# A helical minibinder against a DUF433 domain

The only cysteine in the target, a DUF433 domain-containing protein from Phenylobacterium sp., sits near the end of a helix. Together with the following loop and a second, alanine-rich helix, it forms the site for a 90-residue minibinder.

Target sequence: MPHDRIDINPRVMAGKPVIKGTRIPVEHLVRECAHGPPEWVAEQYDGLTADDVRAALAYAADHLNANRPSHAAE

Starting binder: SSLDDEIRELARALTARLRELAKTDDSEDVRAAVETAEELVRELENGNDRALELMGILLEPIFGVDDIDAETFRIAIELLMKLWERKARQ

Predicted starting complex, target first:
């Protein structure tokens, strides 16, 4: 359930986890949460909700090393 | 308060797990994460308003470390969210 907002498609961001329907990487949203709460982060993107940002955080917490930068996709 | 206690507990747990990792991983990212986590615990114990700044600095090396385990990631993310919860109460 928490991961139903997350999409993994090799044709989008080289298979990095993104918010479904966007090209916004989960890792990017998690880093943005160092600068403000999920509500504030969501306001930076049209059509993104605080629940989408919370889903990114939950996904990151559940997936060890899945959030590494693109070099891990090599 | 209970929130402040939870925050200190999570910060100490995060630091302890990073110190344990440092026994087997001598990368600069792990060293930086330990140093920043130790400073975070000190600032929280002193009641200083630098915790969110230090957490932002800490997250970059944590996301760069290949052998950090899922529980350590979870603790870091939970701590970040609790710090924002506390900030919102101020």
């Amino acid at each position: 359930m928490p991961h139903d907002r997350i999409d993994i498609n090799p044709r989008v961001m080289a298979g990095k986890p993104v918010i479904k329907g966007t090209r916004i990487p989960v890792e990017h949203l998690v880093r943005e949460c160092a600068h403000g709460p999920p509500e504030w982060v969501a306001e930076q993107y049209d059509g993104l909700t605080a629940d989408d940002v919370r889903a990114a955080l939950a996904y990151a917490a559940d997936h060890l090393n899945a959030n590494r930068p693109s070099h891990a996709a090599e | 308060s209970s929130l402040d206690d939870e925050i200190r507990e999570l910060a100490r747990a995060l630091t302890a797990r990073l110190r344990e990792l440092a026994k087997t991983d001598d990368s600069e990212d792990v060293r930086a994460a330990v140093e920043t986590a130790e400073e975070l615990v000190r600032e929280l114990e002193n009641g200083n308003d630098r915790a969110l700044e230090l957490m932002g600095i800490l997250l970059e090396p944590i996301f760069g470390v290949d052998d950090i385990d899922a529980e350590t990631f979870r603790i870091a993310i939970e701590l970040l969210m609790k710090l924002w919860e506390r900030k919102a109460r101020q």

All structures and outcomes here are computed, so every statement about binding is a prediction, not a measurement.

The starting binder meets the target's V30, R31 and A34 with helix 3, and the target's C33, H35–P37 loop and L57–L64 stretch with helix 4. Each step mutates the current lead, initially this design, and is compared with it.

## The two contact helices

Step 1, L52N+R74E+M81Y, has lower predicted affinity than the starting design and yields no reliable bound structure. Originally, L52 and R74 only graze the target's A34 and A61, respectively, while M81 rests on its L57. A rigid tyrosine may fit poorly there, but the three mutations cannot be separated.

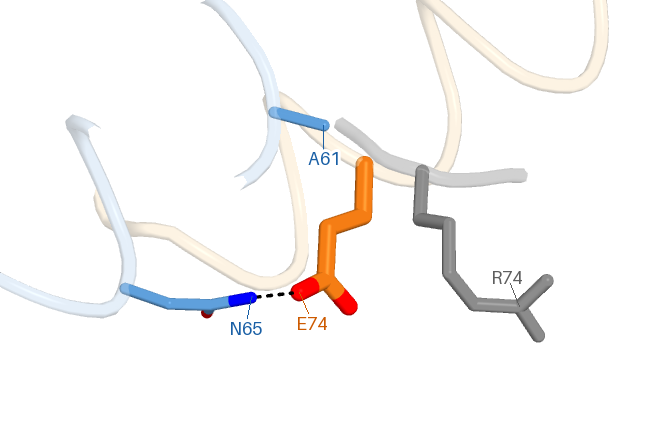
R74E beside target A61 and N65, with the old side chain gray, the new one orange and target residues blue. These views use one predicted model apiece and draw its polar contacts as dashes; some don't hold up in repeat predictions, and the text doesn't count them.

Step 2, E6Q+F63M, brings a predicted gain in affinity and becomes the current lead. In helix 3, M63 keeps the phenylalanine's contacts with the target's V30 and R31 and adds E27, while the binder's L59 now meets V30. Position 6 makes no lasting contact either way, so the flexible methionine is the likelier cause, though it is not tested alone.

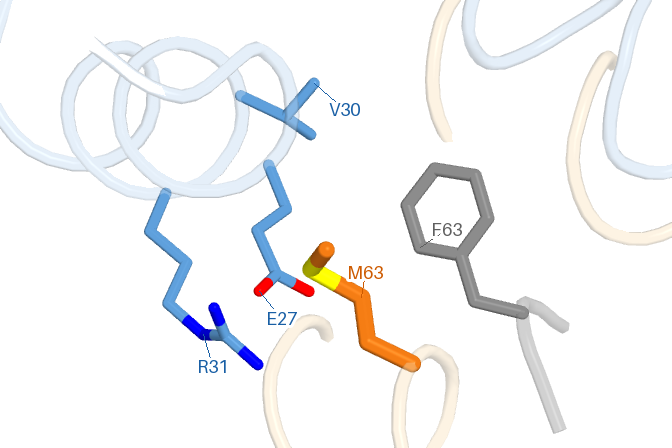
F63M with target E27, V30 and R31.

In step 3, M63A+L80P is predicted to fall far short of the current lead, and no convincing complex forms. Alanine lacks methionine's reach toward the target's E27, V30 and R31. Proline replaces the leucine covering the target's C33 and may also distort helix 4.

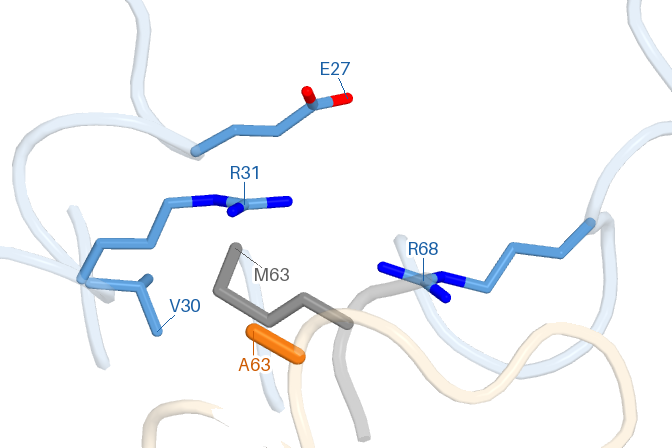
M63A with target E27, V30, R31 and R68.

Step 4, L59R, has much lower predicted affinity and no dependable pose. The leucine in helix 3 lies against the target's V30. A long, charged side chain probably suits this nonpolar spot poorly, especially with the target's positive R31 nearby.

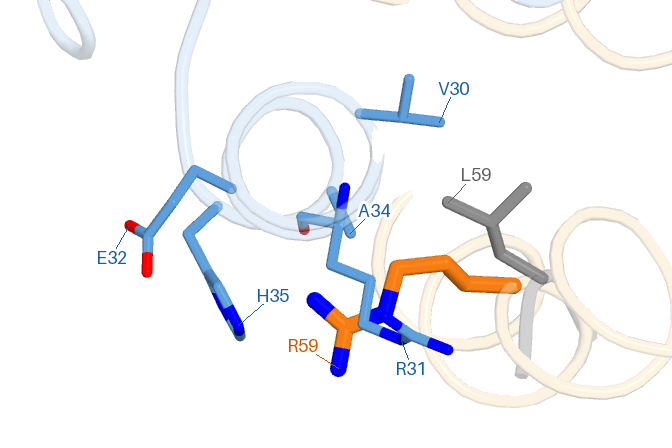
L59R, laid onto the earlier design's pose, with target V30, R31, E32, A34 and H35.

## Around the cysteine and its loop

Step 5, D69S+L80W+M81I, brings a large predicted loss, with no credible bound arrangement. The binder's loop residue D69 has no steady partner, but L80 covers the target's C33, and M81 reaches C33, P38 and L57. Bulky tryptophan beside branched isoleucine may not fit this space.

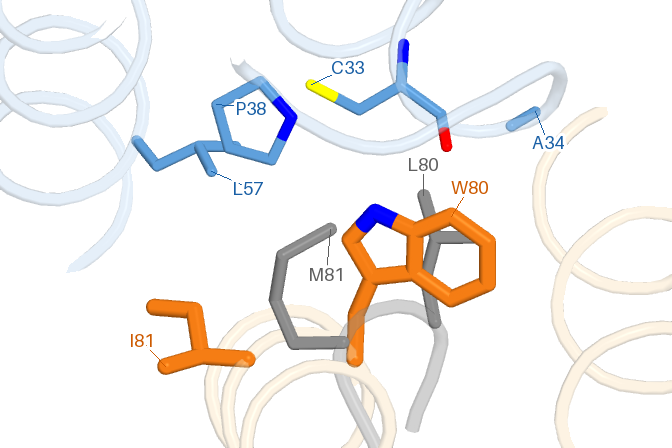
L80W+M81I with target C33, A34, P38 and L57.

In step 6, L59M+W84S underperforms the current lead in the prediction. W84, in helix 4, hydrogen-bonds to the backbone of the target's C33 and lies across H35, G36 and P37. Serine only brushes this loop, and M59 loosens the contact with the target's V30. A new backbone hydrogen bond between the binder's M63 and the target's R68 apparently does not compensate.

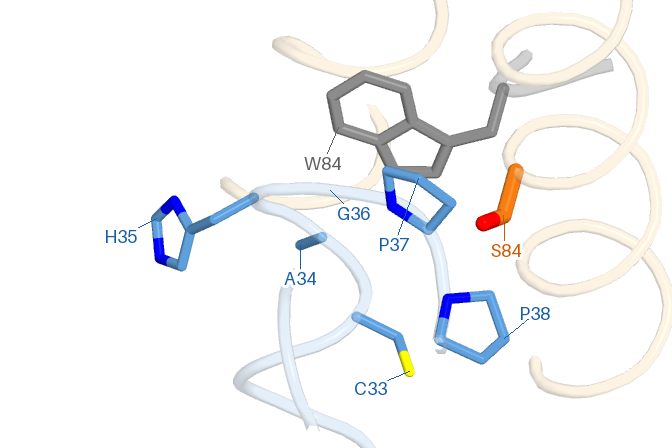
W84S with target C33, A34 and the H35–P38 loop.

## The helix faces and the binder's connecting loop

Step 7, L59I+D66L+I77V, has higher predicted affinity and becomes the current lead. The pose shifts, with I59 meeting the target's A34 where leucine met V30. In helix 4, the smaller V77 touches the target's A61 as well as L57, and W84 gains P38. Loop residue 66 exchanges a glancing contact with the target's R68 for a backbone hydrogen bond to N67. The fit seems closer, but no single mutation can be credited.

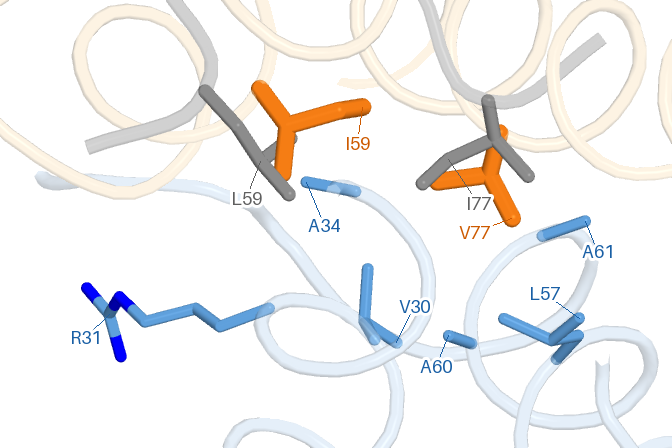
I77V+L59I with target V30, R31, A34, L57, A60 and A61.

Step 8, L66Q, produces a large loss in predicted affinity. The backbone hydrogen bond to the target's N67 disappears and the binder moves: M81 leaves the target's A58, and W84 trades P38 for H35. Glutamine could make the same backbone bond, so leucine probably acts indirectly, perhaps by setting the loop's shape.

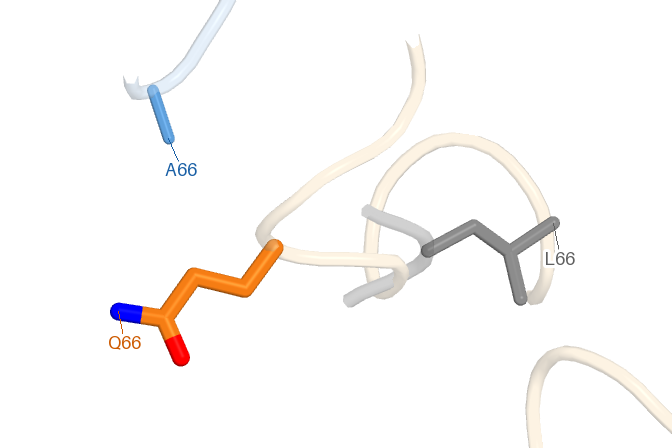
L66Q near target A66, with the old binder laid onto the new pose.

In step 9, E60Q+V65P is predicted to trail the current lead, and the pose changes. E60, in helix 3, forms a salt bridge with the target's R31, whereas neutral glutamine only skims R31, A34 and H35. Proline loses valine's faint contact with the target's N67 and may strain the helix end.

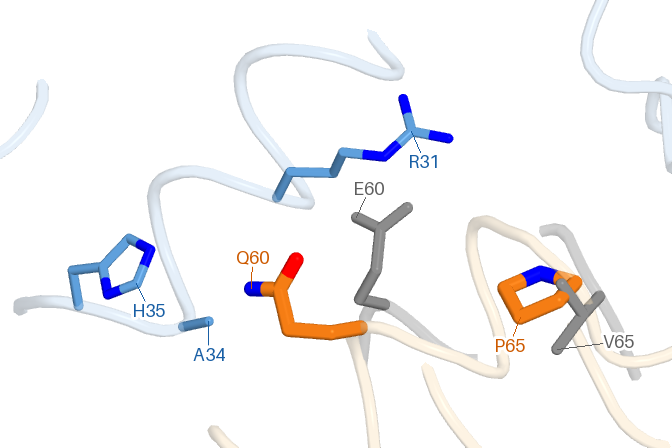
E60Q+V65P with target R31, A34 and H35.

## The alanine-rich target helix

Step 10, G56S+F73R, has far lower predicted affinity. Position 56 grazes the target's A34 before and after. F73, in helix 4, covers the target's A60, L64 and A66, but arginine meets L64 and N65 instead. As the binder shifts, M63 loses the target's E27 and R31, and M81 loses A58, despite new contacts for L80 and W84. Charge seems ill suited to this nonpolar patch, although serine may contribute.

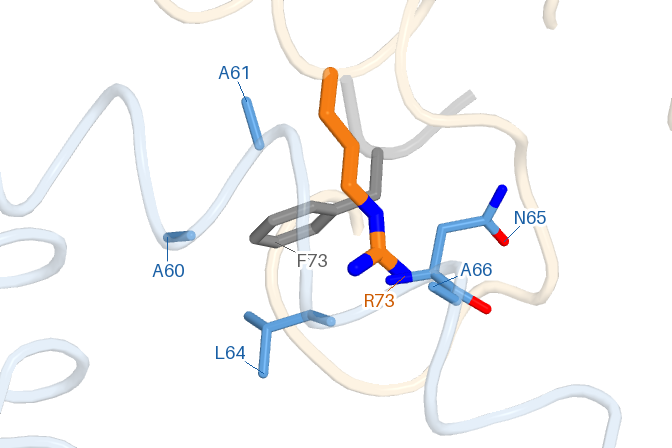
F73R with target A60, A61, L64, N65 and A66.

Step 11, F73Y, brings a predicted loss in affinity. Close packing on the target's A60, L64 and A66 gives way to marginal contact with A60, L64 and N65. Only a hydroxyl is added, suggesting that the patch has little room for extra length or polarity.

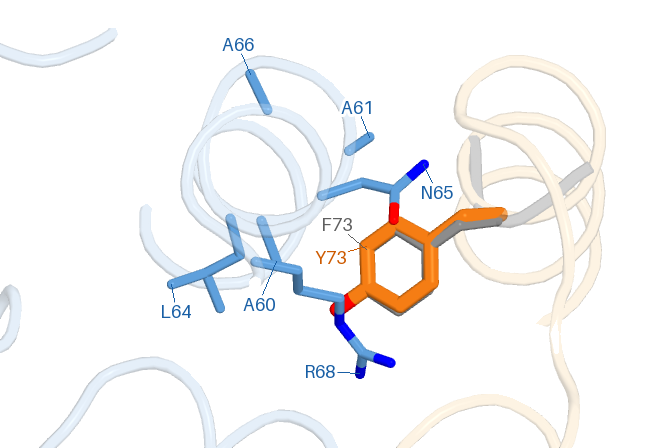
F73Y with target A60, A61, L64, N65, A66 and R68.

In step 12, L66E+L80H+M81Q fares far worse than the current lead in the prediction, without a trustworthy pose. The replaced residues hydrogen-bond to the target's N67, cover C33, and lie on L57 and A58, respectively. All three become polar, which probably makes them more costly to bury.

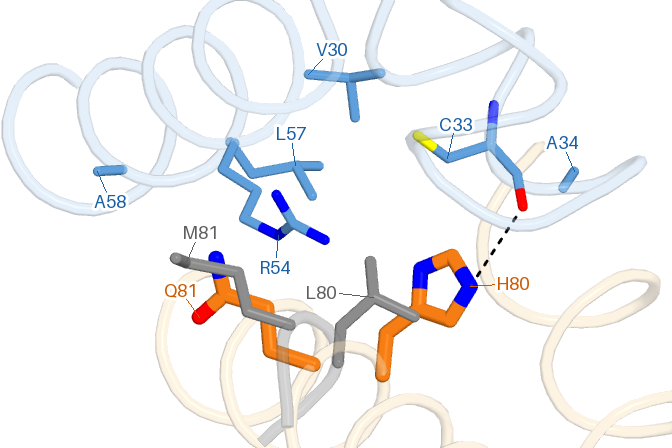
L80H+M81Q with target V30, C33, A34, R54, L57 and A58.

Step 13, E78I, has much higher predicted affinity and becomes the current lead. The glutamate in helix 4 has no consistent target contact, whereas isoleucine settles against the target's A61, beside the binder's V77. It plausibly extends the hydrophobic face over a small, exposed methyl group that offers a carboxylate nothing.

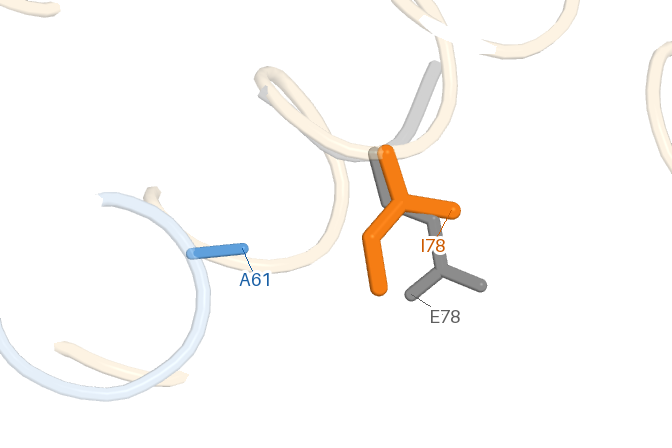
E78I with target A61.

## The patch around the target's R31

Step 14, E60Q+M63Y, brings a large predicted loss and a displaced pose. Q60 still lies against the target's R31 but cannot form the salt bridge. Y63 keeps only the target's E27, losing V30 and R31, perhaps because a rigid ring cannot follow this surface as methionine does.

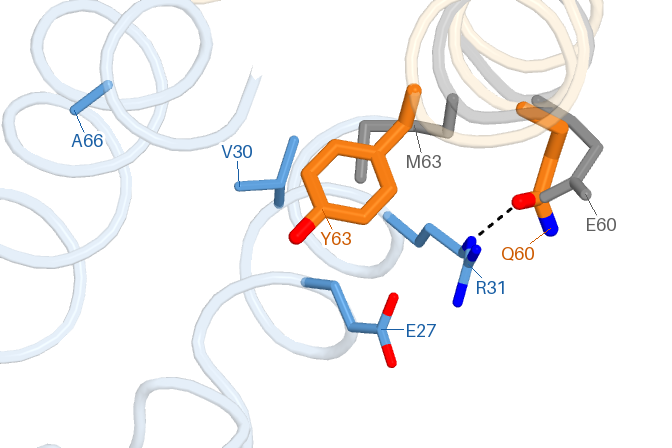
M63Y+E60Q with target E27, V30, R31 and A66.

In step 15, I59S+E60N is expected to bind far more weakly than the current lead. Isoleucine spans the target's V30 and A34, while serine scarcely reaches A34, and asparagine loses R31 altogether. The binder's M63 gains a backbone hydrogen bond to R31 but leaves E27. Shortening both side chains appears to remove packing and charge pairing together.

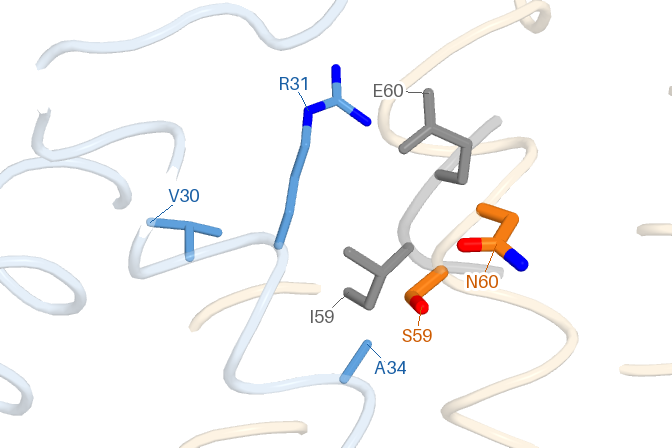
I59S+E60N with target V30, R31 and A34.

## The edges of the interface

Step 16, G64D+A70V+F73L, has much lower predicted affinity. Where glycine only grazed the target's R31, D64 forms a salt bridge, but the binder's E60 loses its own. V70 makes firmer contact with the target's N65, while L73 gives up A60 and only skims L64. The new contacts apparently fail to repay those lost.

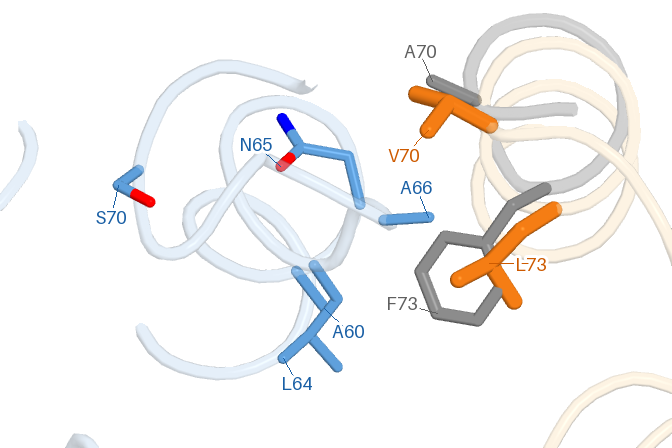
F73L+A70V with target A60, L64, N65, A66 and S70.

Step 17, A70E+R74E+W84R, produces a large predicted loss and no reliable complex. Glutamates replace A70, lightly touching the target's N65, and R74, resting on its A61. Arginine removes the indole that bonds to the target's C33 backbone and covers G36, P37 and P38. That loss could be costly, though the added acids may also matter.

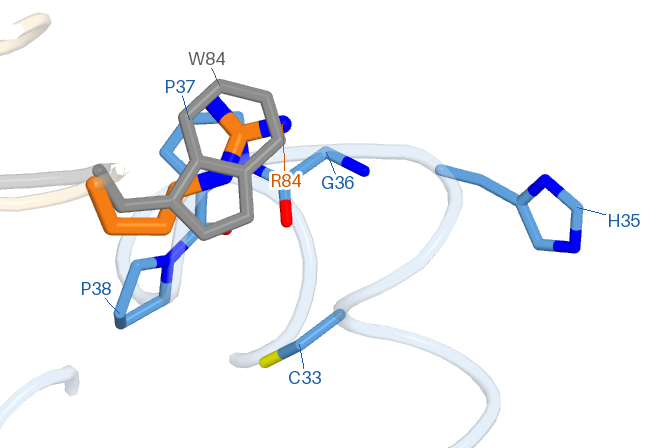
W84R, laid onto the earlier design's pose, with target C33, H35, G36, P37 and P38.

## What the target favors

The best design is that of step 13, carrying E6Q+L59I+F63M+D66L+I77V+E78I. Its interface is modelled with confidence, and its predicted affinity is far above that of the start.

Final binder: SSLDDQIRELARALTARLRELAKTDDSEDVRAAVETAEELVRELENGNDRALELMGILIEPIMGVLDIDAETFRIAVILLMKLWERKARQ

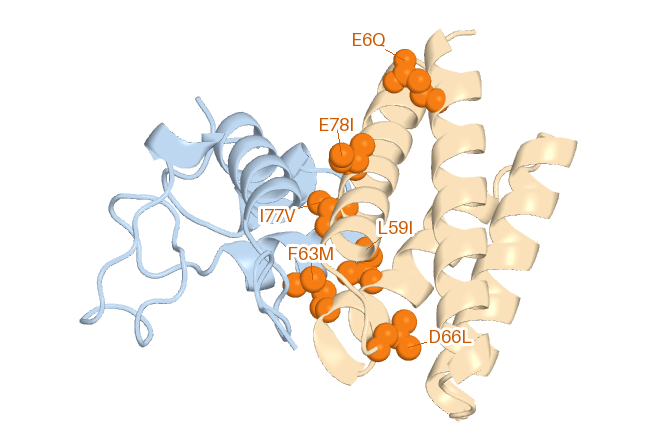
The final complex, with the target pale blue, the binder pale orange and side chains that differ from the start as orange spheres.

On binder helix 3, the predictions favor an aliphatic residue at 59 against the target's V30 and A34, glutamate at 60 paired with R31, and flexible methionine at 63 across E27, V30 and R31. In the binder's loop, they prefer leucine to glutamine at 66.

On helix 4, they favor a continuous nonpolar face: F73 on the target's A60 and L64, V77 and I78 around A61, L80 on C33, and M81 on L57 and A58. R74 also rests on the target's A61, while W84 bonds to the C33 backbone and covers the following loop.

The clearest evidence comes from single mutations, which support isoleucine at 78 and argue against arginine at 59, glutamine at 66 and tyrosine at 73. Combined mutations suggest, less firmly, avoiding proline in the contact helices, bulky or polar replacements at 80 and 81, and the loss of either E60 or W84.